The chemical problem at this site is how to grip a surface with little exposed hydrophobic area. A few nonpolar side chains sit on β-strands, surrounded by acids, bases and loops that offer mostly backbone. The target is a 3-hydroxyacyl-ACP dehydratase of the FabZ family from Paenibacillus, and the binder is a 64-residue minibinder that meets it with two helices and an aspartate-rich loop.

Target: MHIVESPKLHILEKTPQEILKQAPPFLFIDRVLRFDGKELECVKHLAYNEPYFAGHFPGEPIVPGVLMIEMAAQASMLLSIALEGSEITEPRIGYLVRTQDFRFYNPGRPGDSLHILVQMKERVGHYHTTKAVLINGQTGAKLGKGELTFFLPEGLG

Starting binder: MTFREAKRRLINAIFDDDDDDDGELNAARYYAYRALYRAIDRAGGNDDDEALQELIRRIEEEFF

The predicted pose of the binder on its target:
Amino acid sequence: MHIVESPKLHILEKTPQEILKQAPPFLFIDRVLRFDGKELECVKHLAYNEPYFAGHFPGEPIVPGVLMIEMAAQASMLLSIALEGSEITEPRIGYLVRTQDFRFYNPGRPGDSLHILVQMKERVGHYHTTKAVLINGQTGAKLGKGELTFFLPEGLG
Amino acid sequence: MTFREAKRRLINAIFDDDDDDDGELNAARYYAYRALYRAIDRAGGNDDDEALQELIRRIEEEFF
């Protein structure tokens, strides 16, 4: 058996609130499900009582596409921080600077669990470009996909 | 095919496929990805594990 050498905090040992500076009600990611050193998967459970469903749309609650983009951005920040491998001591702030090629296939509805897969496409300095896919965790249906670029300042320790 | 290559091909299909024509194919890919992930974990990363290699063969036949 090969033992991992130094004690470092694993992304799976922290809640998204301990990792990201966003807080409820704008912290959407509920839990990191898996990380294998390349891809990260996380989940956002859609509750009936989420306030945006009342307005989007009355009588037809579905997740706004722009909020799916925010969910993908939060998942992408979790990926970038996980890839650093550093101890997580303070919640991090990142800045979304670009989205590209986002496409939406199926609506997300109350009662669904959105599984979000993210993969690093490229990193140039503090700019991280990721690919994201949002999937209904119960049915496997693709809800959306796209690419994001965000600026992630160094962690302060 | 190694489990690392099988996983890469399957997840790339999930990320890159523009599946205008069959949502069931994407669901099948995602379920296969989850099954592969669990099989790799059960095998302890041993690419020669018989159950893992059987799953990889089925994935290759079904999707590639």

Every structure here is a computer prediction, and every effect is judged from the modelled interface, not measured. Each candidate mutates the template, meaning the best design so far. Residues belong to the binder unless marked as the target's.

## Candidate 1

Ile11→Val, Ala27→Ser and Tyr37→Glu replace residues lying against the target's Glu39 and Leu117, Gly140, and Arg34, respectively. One would expect this variant to bind more weakly than the template. Ser27 hydrogen-bonds to target backbone and Glu37 pairs with the target's Arg34, but Val11 no longer reaches its Leu117. The polar gains may not repay the lost packing.

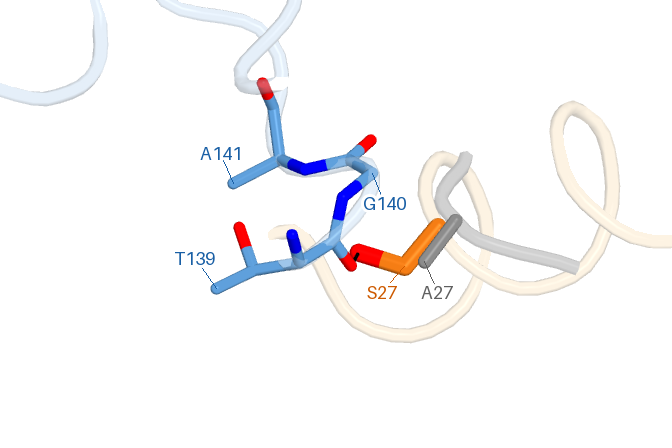
Ala27→Ser by the target's Thr139, Gly140 and Ala141, with the old side chain gray, the new one orange and target residues blue, as in all close-ups. In every panel, a dashed line is a polar contact in that particular model; some don't hold up in repeat predictions, and the text doesn't count them.

## Candidate 2

Phe15→His comes with Asp17→Asn and Asp20→Asn. Phe15 covers the target's strands at Leu117–Gln119 and Lys131–Val133, Asp17 hydrogen-bonds through backbone to its Lys142 and Lys145, and Asp20 has no lasting partner. For binding, the set is predicted to be harmful. His15 loses the target's Leu117 and Val118, and Asn17 only brushes the lysines. Poorer hydrophobic cover or reduced negative charge could be responsible.

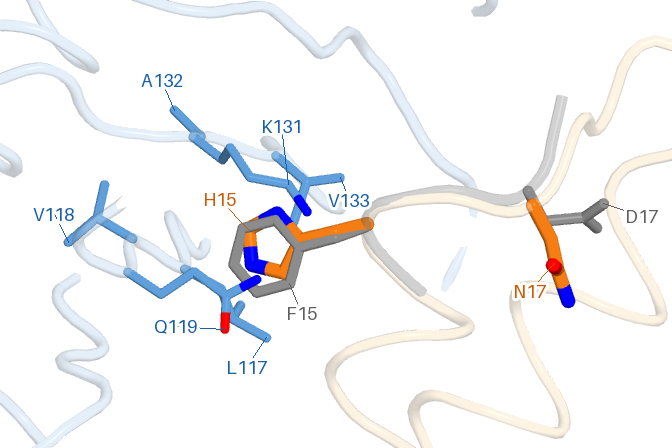
Phe15→His and Asp17→Asn, with the target's Leu117, Gln119, Lys131 and Val133.

## Candidate 3

Gly23→Gln adds a side chain early in helix 2, where glycine makes no stable contact. We'd expect binding to be stronger than the template's. Gln23 rests on the target's Ala141 and hydrogen-bonds to its Lys142 backbone, though Asn26 loses a hydrogen bond. Glutamine probably helps by reaching the target, and perhaps by steadying the helix. This becomes the template.

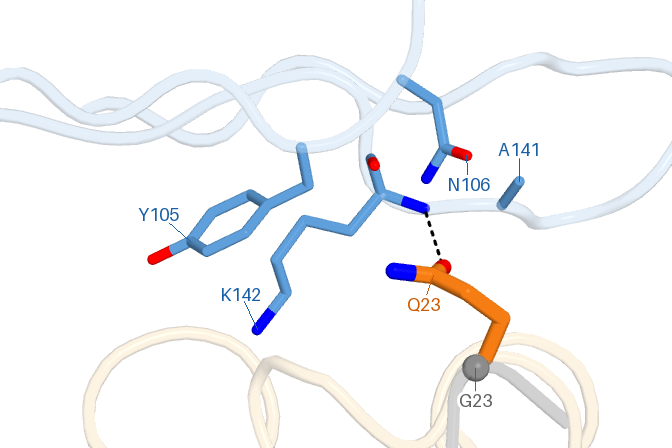
Gly23→Gln near the target's Asn106, Ala141 and Lys142.

## Candidate 4

Ile11→Asn, Phe15→Tyr and Tyr30→Gln alter the contact with the target's Glu39, the cover over its strands, and a ring hydrogen-bonded to its Glu41 and His115. Set against the template, the variant is predicted to fall far short. It cannot be docked reliably, so no new contacts can be read. Making three packing residues more polar at once may be too much.

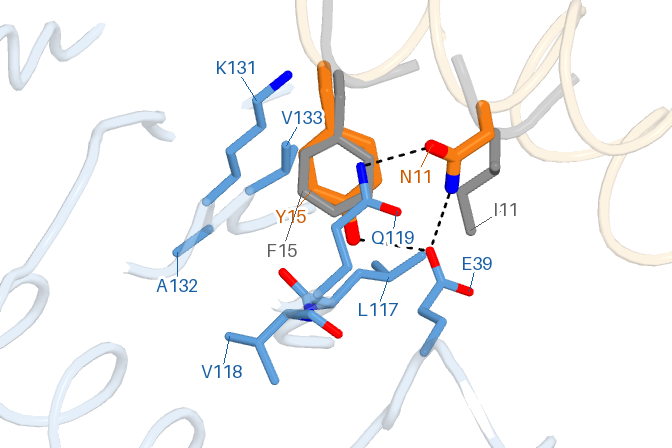
Phe15→Tyr and Ile11→Asn, with the target's Glu39, Leu117, Gln119 and Val133.

## Candidate 5

Arg8→Asp, Phe15→Leu and Tyr31→Leu replace a positive charge near the target's Lys38, the ring over its strands, and a ring touching its Gln138 and Thr139. One would expect tighter binding than the template's. Asp8 forms a salt bridge with the target's Lys38, despite the nearby Glu39. Leu15 keeps the target's Gln119, Lys131 and Val133, while Leu31 grazes its Thr139. Turning repulsion into attraction plausibly helps, but no mutation is isolated. All three carry forward.

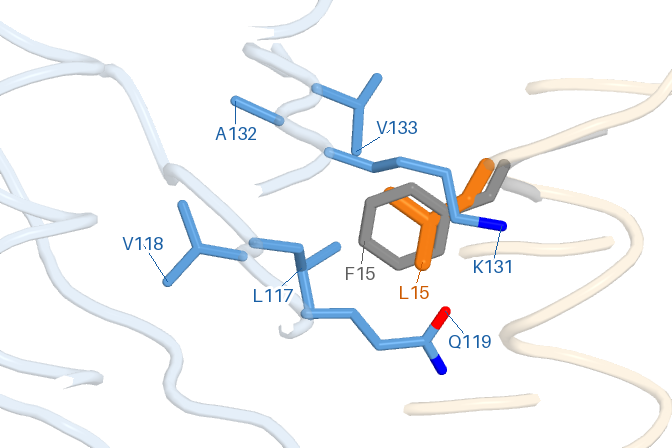
Phe15→Leu beside the target's Gln119, Lys131 and Val133.

## Candidate 6

Asp17→Gly strips a loop residue that makes a backbone hydrogen bond to the target's Lys145. For binding, it is predicted to be inconsequential. Glycine keeps that bond, which suggests the side chain adds little. The template stays.

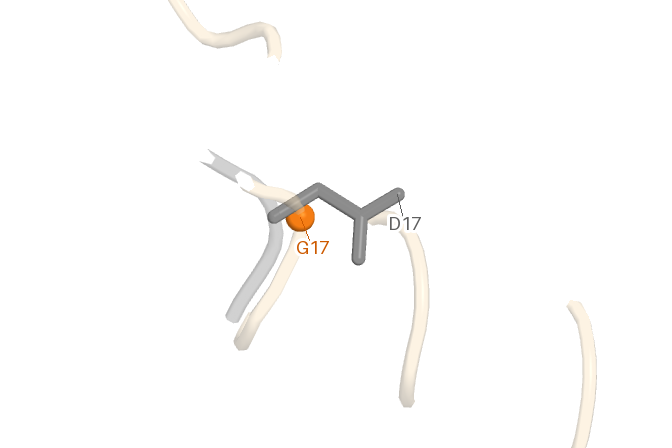
Asp17→Gly, with no target residue close enough to draw.

## Candidate 7

Tyr37→Glu, alone this time, removes a ring that lies on the target's Arg34 and hydrogen-bonds to its Asp36. We'd expect weaker binding than the template's. Glu37 gains a salt bridge to that arginine but sits near the aspartate, and Tyr30 and Tyr33 lose the target's Leu117. A neutral ring probably suits these mixed charges better than an acid.

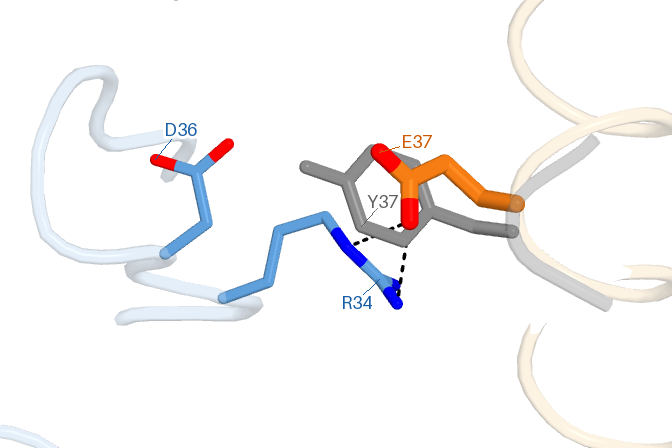
Tyr37→Glu beside the target's Arg34 and Asp36.

## Candidate 8

Arg4→Glu reverses a helix 1 charge that has no consistent partner. In predicted binding, the variant matches the template and is not adopted. Glu4 pairs with the target's Lys38, but an exposed salt bridge competes with water and may be worth little.

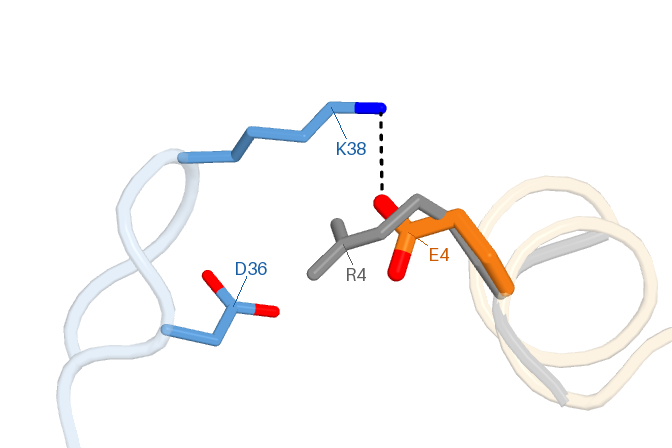
Arg4→Glu near the target's Asp36 and Lys38.

## Candidate 9

Tyr30→Arg replaces the ring that hydrogen-bonds to the target's Glu41 and His115 and packs against its Leu117 and Ile135. One would expect far weaker binding than the template's. Rather than pairing with that glutamate, Arg30 reaches the target's Gly140 backbone and lies near its positive Lys142. The binder shifts, and new loop salt bridges do not compensate. Tyrosine's combination of flat ring and hydroxyl seems to matter.

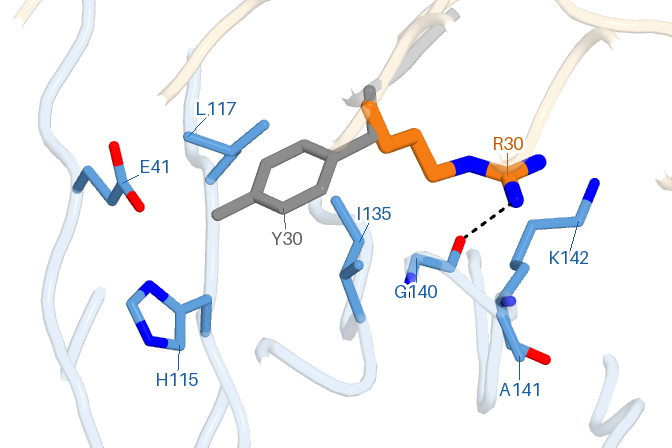
Tyr30→Arg among the target's Glu41, His115, Ile135, Gly140 and Lys142.

## Candidate 10

Ile11→Val returns with Arg29→Ile and Arg34→Leu. Ile11 touches the target's Glu39 and Leu117, Arg29 has no regular partner, and the binder's Arg34 hydrogen-bonds to the target's Gly137 backbone. For binding, the set is predicted to be beneficial. Val11 keeps only the glutamate, and the other replacements make little or no contact. However, Ile14 now meets the target's Leu117, Leu31 its Gly140, and Tyr33 its Glu41. The gain may come indirectly, from better seating of the helices. This is the new template.

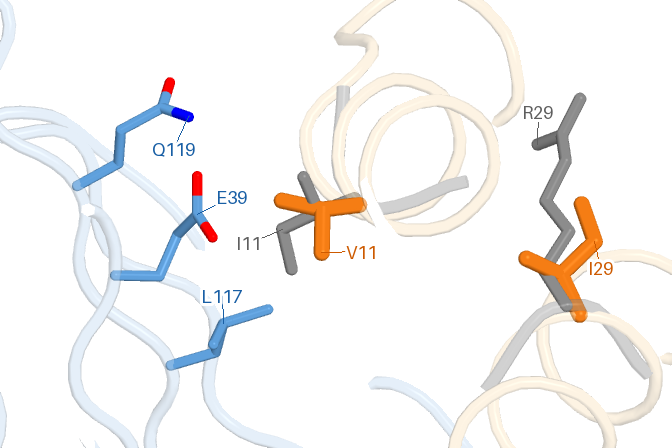
Ile11→Val and Arg29→Ile, with the target's Glu39, Leu117 and Gln119.

## Candidate 11

Arg4→Asn, Ala27→Phe and Leu34→Ala change a residue now paired with the target's Asp36, a methyl group against its Gly140, and a marginal contact. We'd expect binding to be much weaker than the template's. The salt bridge goes, and although Phe27 touches the target's Thr139 and Gly140, Tyr30 loses its hold on the target's Ile135 and Gly140. The bulky ring may prop helix 2 away.

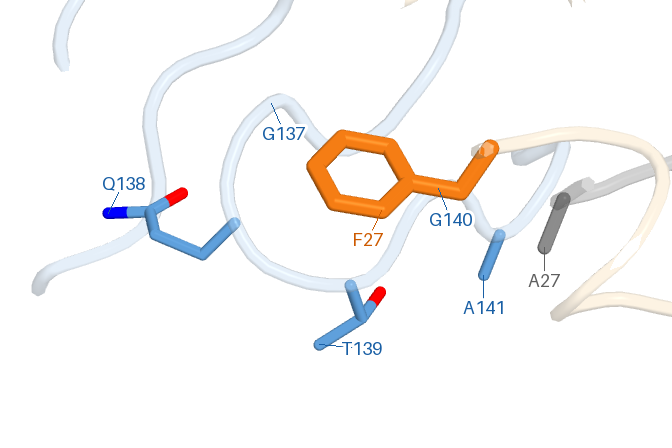
Ala27→Phe by the target's Thr139, Gly140 and Ala141.

## Candidate 12

Ile14→Lys comes with Asp41→Lys and Gly45→Leu. Ile14 sits on the target's Leu117, Asp41 makes no persistent contact, and Gly45 skims its His2 and Val4. The variant is predicted to underperform the template badly, with no trustworthy binding mode. A charge on the hydrophobic patch is one suspect, and losing a loop glycine is another.

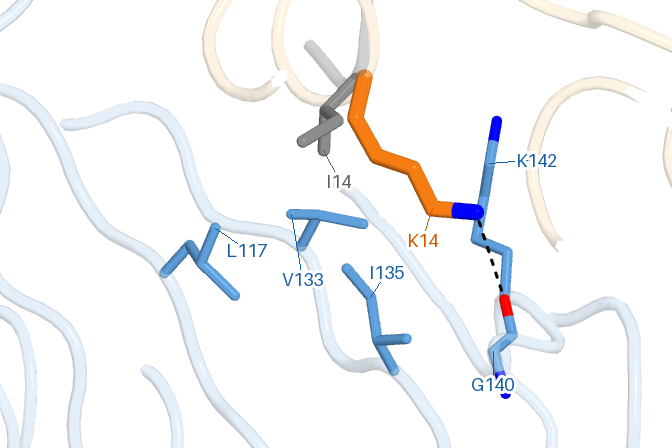
Ile14→Lys, with the target's Leu117, Val133 and Ile135.

## Candidate 13

Gln23→Asp, Ile40→Leu and Asp47→Glu affect a residue now hydrogen-bonded to the target's Asn106 and two that graze its Val4. One would expect binding about as tight as the template's. Asp23 preserves the hydrogen bond, and the other two lose only marginal contacts, which probably explains the tie. The template is unchanged.

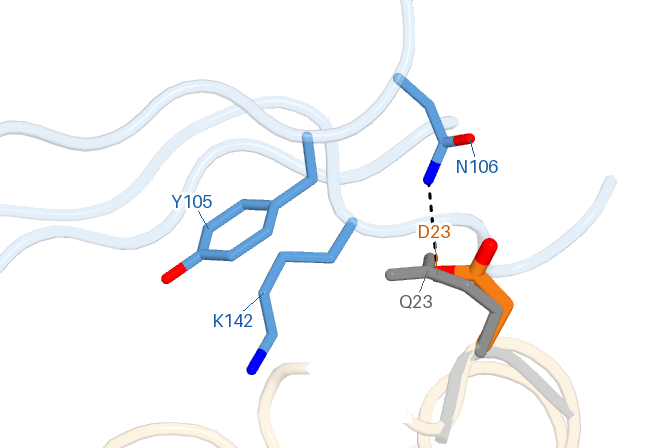
Gln23→Asp near the target's Tyr105, Asn106 and Lys142.

## Candidate 14

Leu15→Gln, Asp17→Glu and Asp20→Gly alter the strand cover, a faint contact with the target's Lys145, and an acid now engaging its Arg103 and Tyr105. For binding, the set is predicted to be very harmful, and no dependable complex emerges. As position 17 tolerates glycine, the polar residue at 15 or the missing acid at 20 seems the likelier cause.

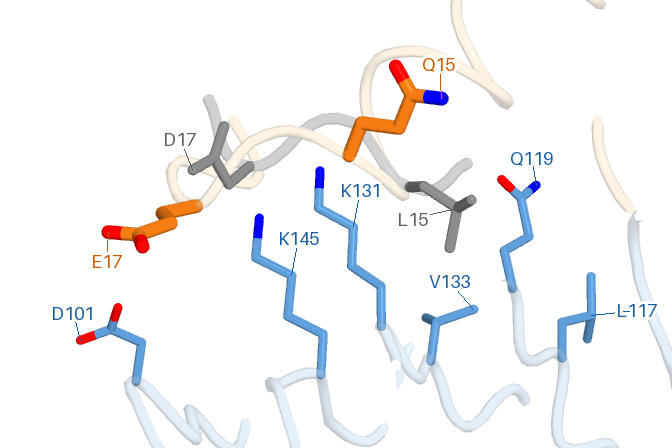
Leu15→Gln and Asp17→Glu, with the target's Gln119, Lys131, Val133 and Lys145.

## Candidate 15

Val11→His, Leu34→Val and Gly45→Thr replace a residue against the target's Glu39 and two at the fringe. We'd expect far weaker binding than the template's. His11 also reaches the target's Gln119, but Tyr30 stops packing on its Glu41 and His115, and Arg4 loses its salt bridge. These knock-on losses may explain the drop, though their source is unclear.

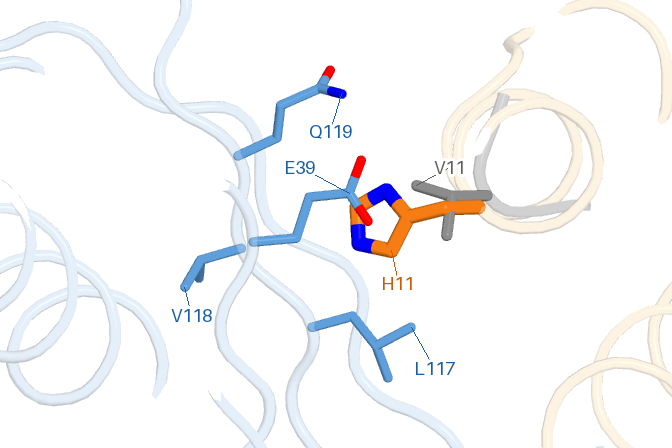
Val11→His near the target's Glu39, Leu117 and Gln119.

## Candidate 16

Lys7→Arg, Ile14→Trp and Ile40→Gln change the partner of the target's Asp36 and Glu39, the contact with its Leu117, and a light touch on its Val4. In predicted binding, the variant trails the template by a wide margin, and its placement is uncertain. Tryptophan is hydrophobic but may be too large here.

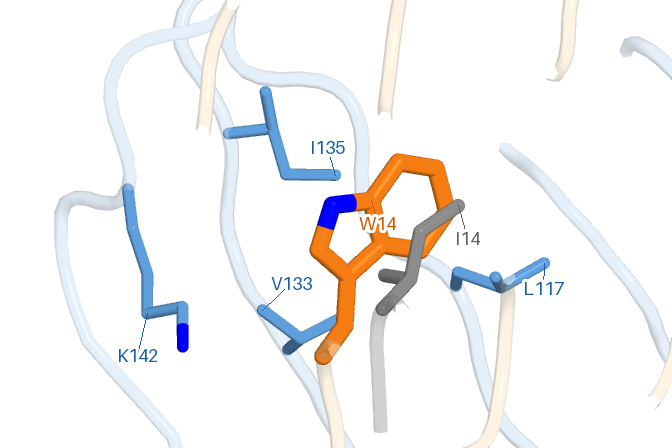
Ile14→Trp, with the target's Leu117, Val133 and Ile135.

## Candidate 17

Ile14→Asp, Tyr33→Lys and Gly45→Leu replace residues that meet the target's Leu117, hydrogen-bond to its Glu41, and skim its N-terminal region. One would expect much weaker binding than the template's, and no convincing pose is found. Burying an acid is usually costly, but position 14 is never changed alone, so the blame remains uncertain.

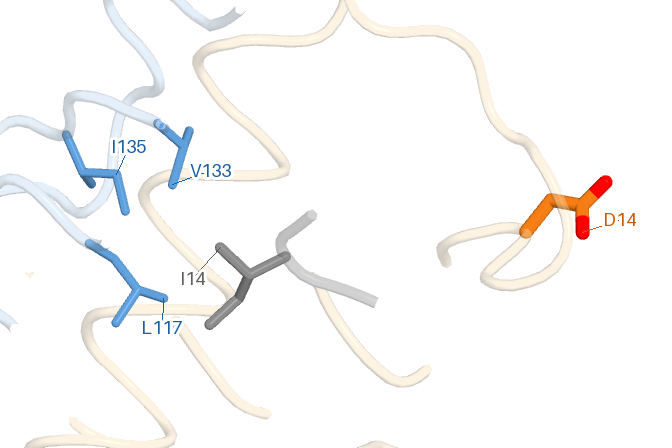
Ile14→Asp laid onto the template's pose, with the target's Leu117, Val133 and Ile135.

## Candidate 18

Phe3→His, Ala27→Pro and Leu31→Ala alter packing on the target's Val4 and its Thr139–Gly140 loop. For binding, the set is predicted to be strongly harmful. Pro27 keeps its contact, but His3 and Ala31 lose theirs, and the binder moves. Proline may distort helix 2, compounding the lost packing.

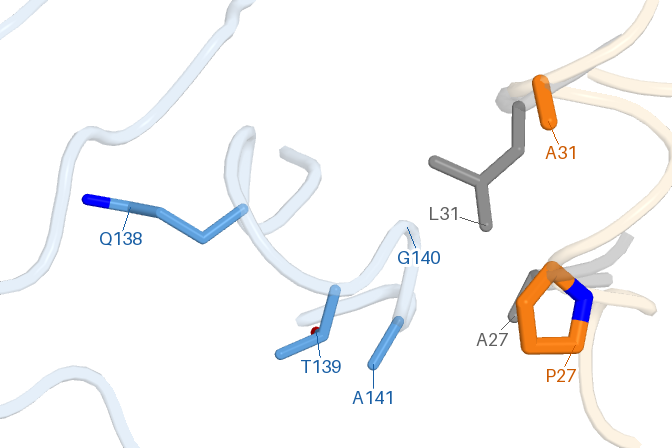
Ala27→Pro and Leu31→Ala by the target's Gln138, Thr139 and Gly140.

## Candidate 19

Tyr30→Gln, now alone, replaces the ring touching the target's Glu41, His115, Ile135 and Gly140. We'd expect binding to be weaker than the template's. Like arginine, glutamine turns to the target's Gly140 backbone and abandons its Glu41 and His115. A flexible polar chain apparently cannot stand in for the ring.

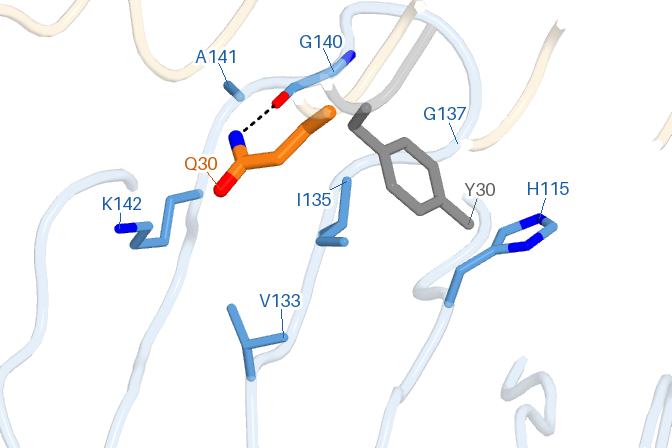
Tyr30→Gln among the target's His115, Ile135, Gly140 and Lys142.

## What this target wants

The best design is candidate 10, predicted with a confident interface to bind far better than the start. It carries Arg8→Asp, Ile11→Val, Phe15→Leu, Gly23→Gln, Arg29→Ile, Tyr31→Leu and Arg34→Leu.

Final binder: MTFREAKDRLVNAILDDDDDDDQELNAAIYLAYLALYRAIDRAGGNDDDEALQELIRRIEEEFF

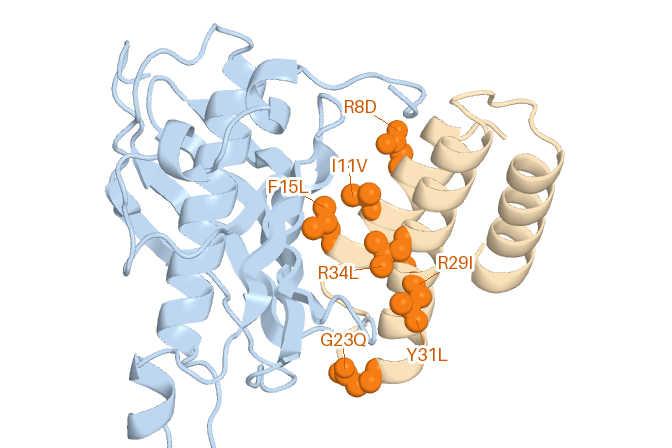
The final complex, with the target pale blue, the binder pale orange and the mutated side chains as orange spheres.

Single mutations give the firmest guidance. The predictions favor tyrosine at 30, bridging the target's Glu41, His115 and Ile135, and tyrosine at 37 against its Arg34. At 23 they favor a polar side chain over glycine, either glutamine or apparently aspartate.

From grouped mutations, the predictions more tentatively favor medium-sized hydrophobes at 14 and 15 over the target's Leu117 and Val133, with alanine at 27 and leucine at 31 against its Gly140 loop. Around this core, the favored design matches charges: Lys7 faces the target's Asp36 and Glu39, Asp8 its Lys38, and Asp19 and Asp20 its Lys142, Lys145 and Arg103.

The predictions argue against charge or great bulk at 14, polar residues at 15, a large ring or proline at 27, and trading a well-packed tyrosine for a salt bridge.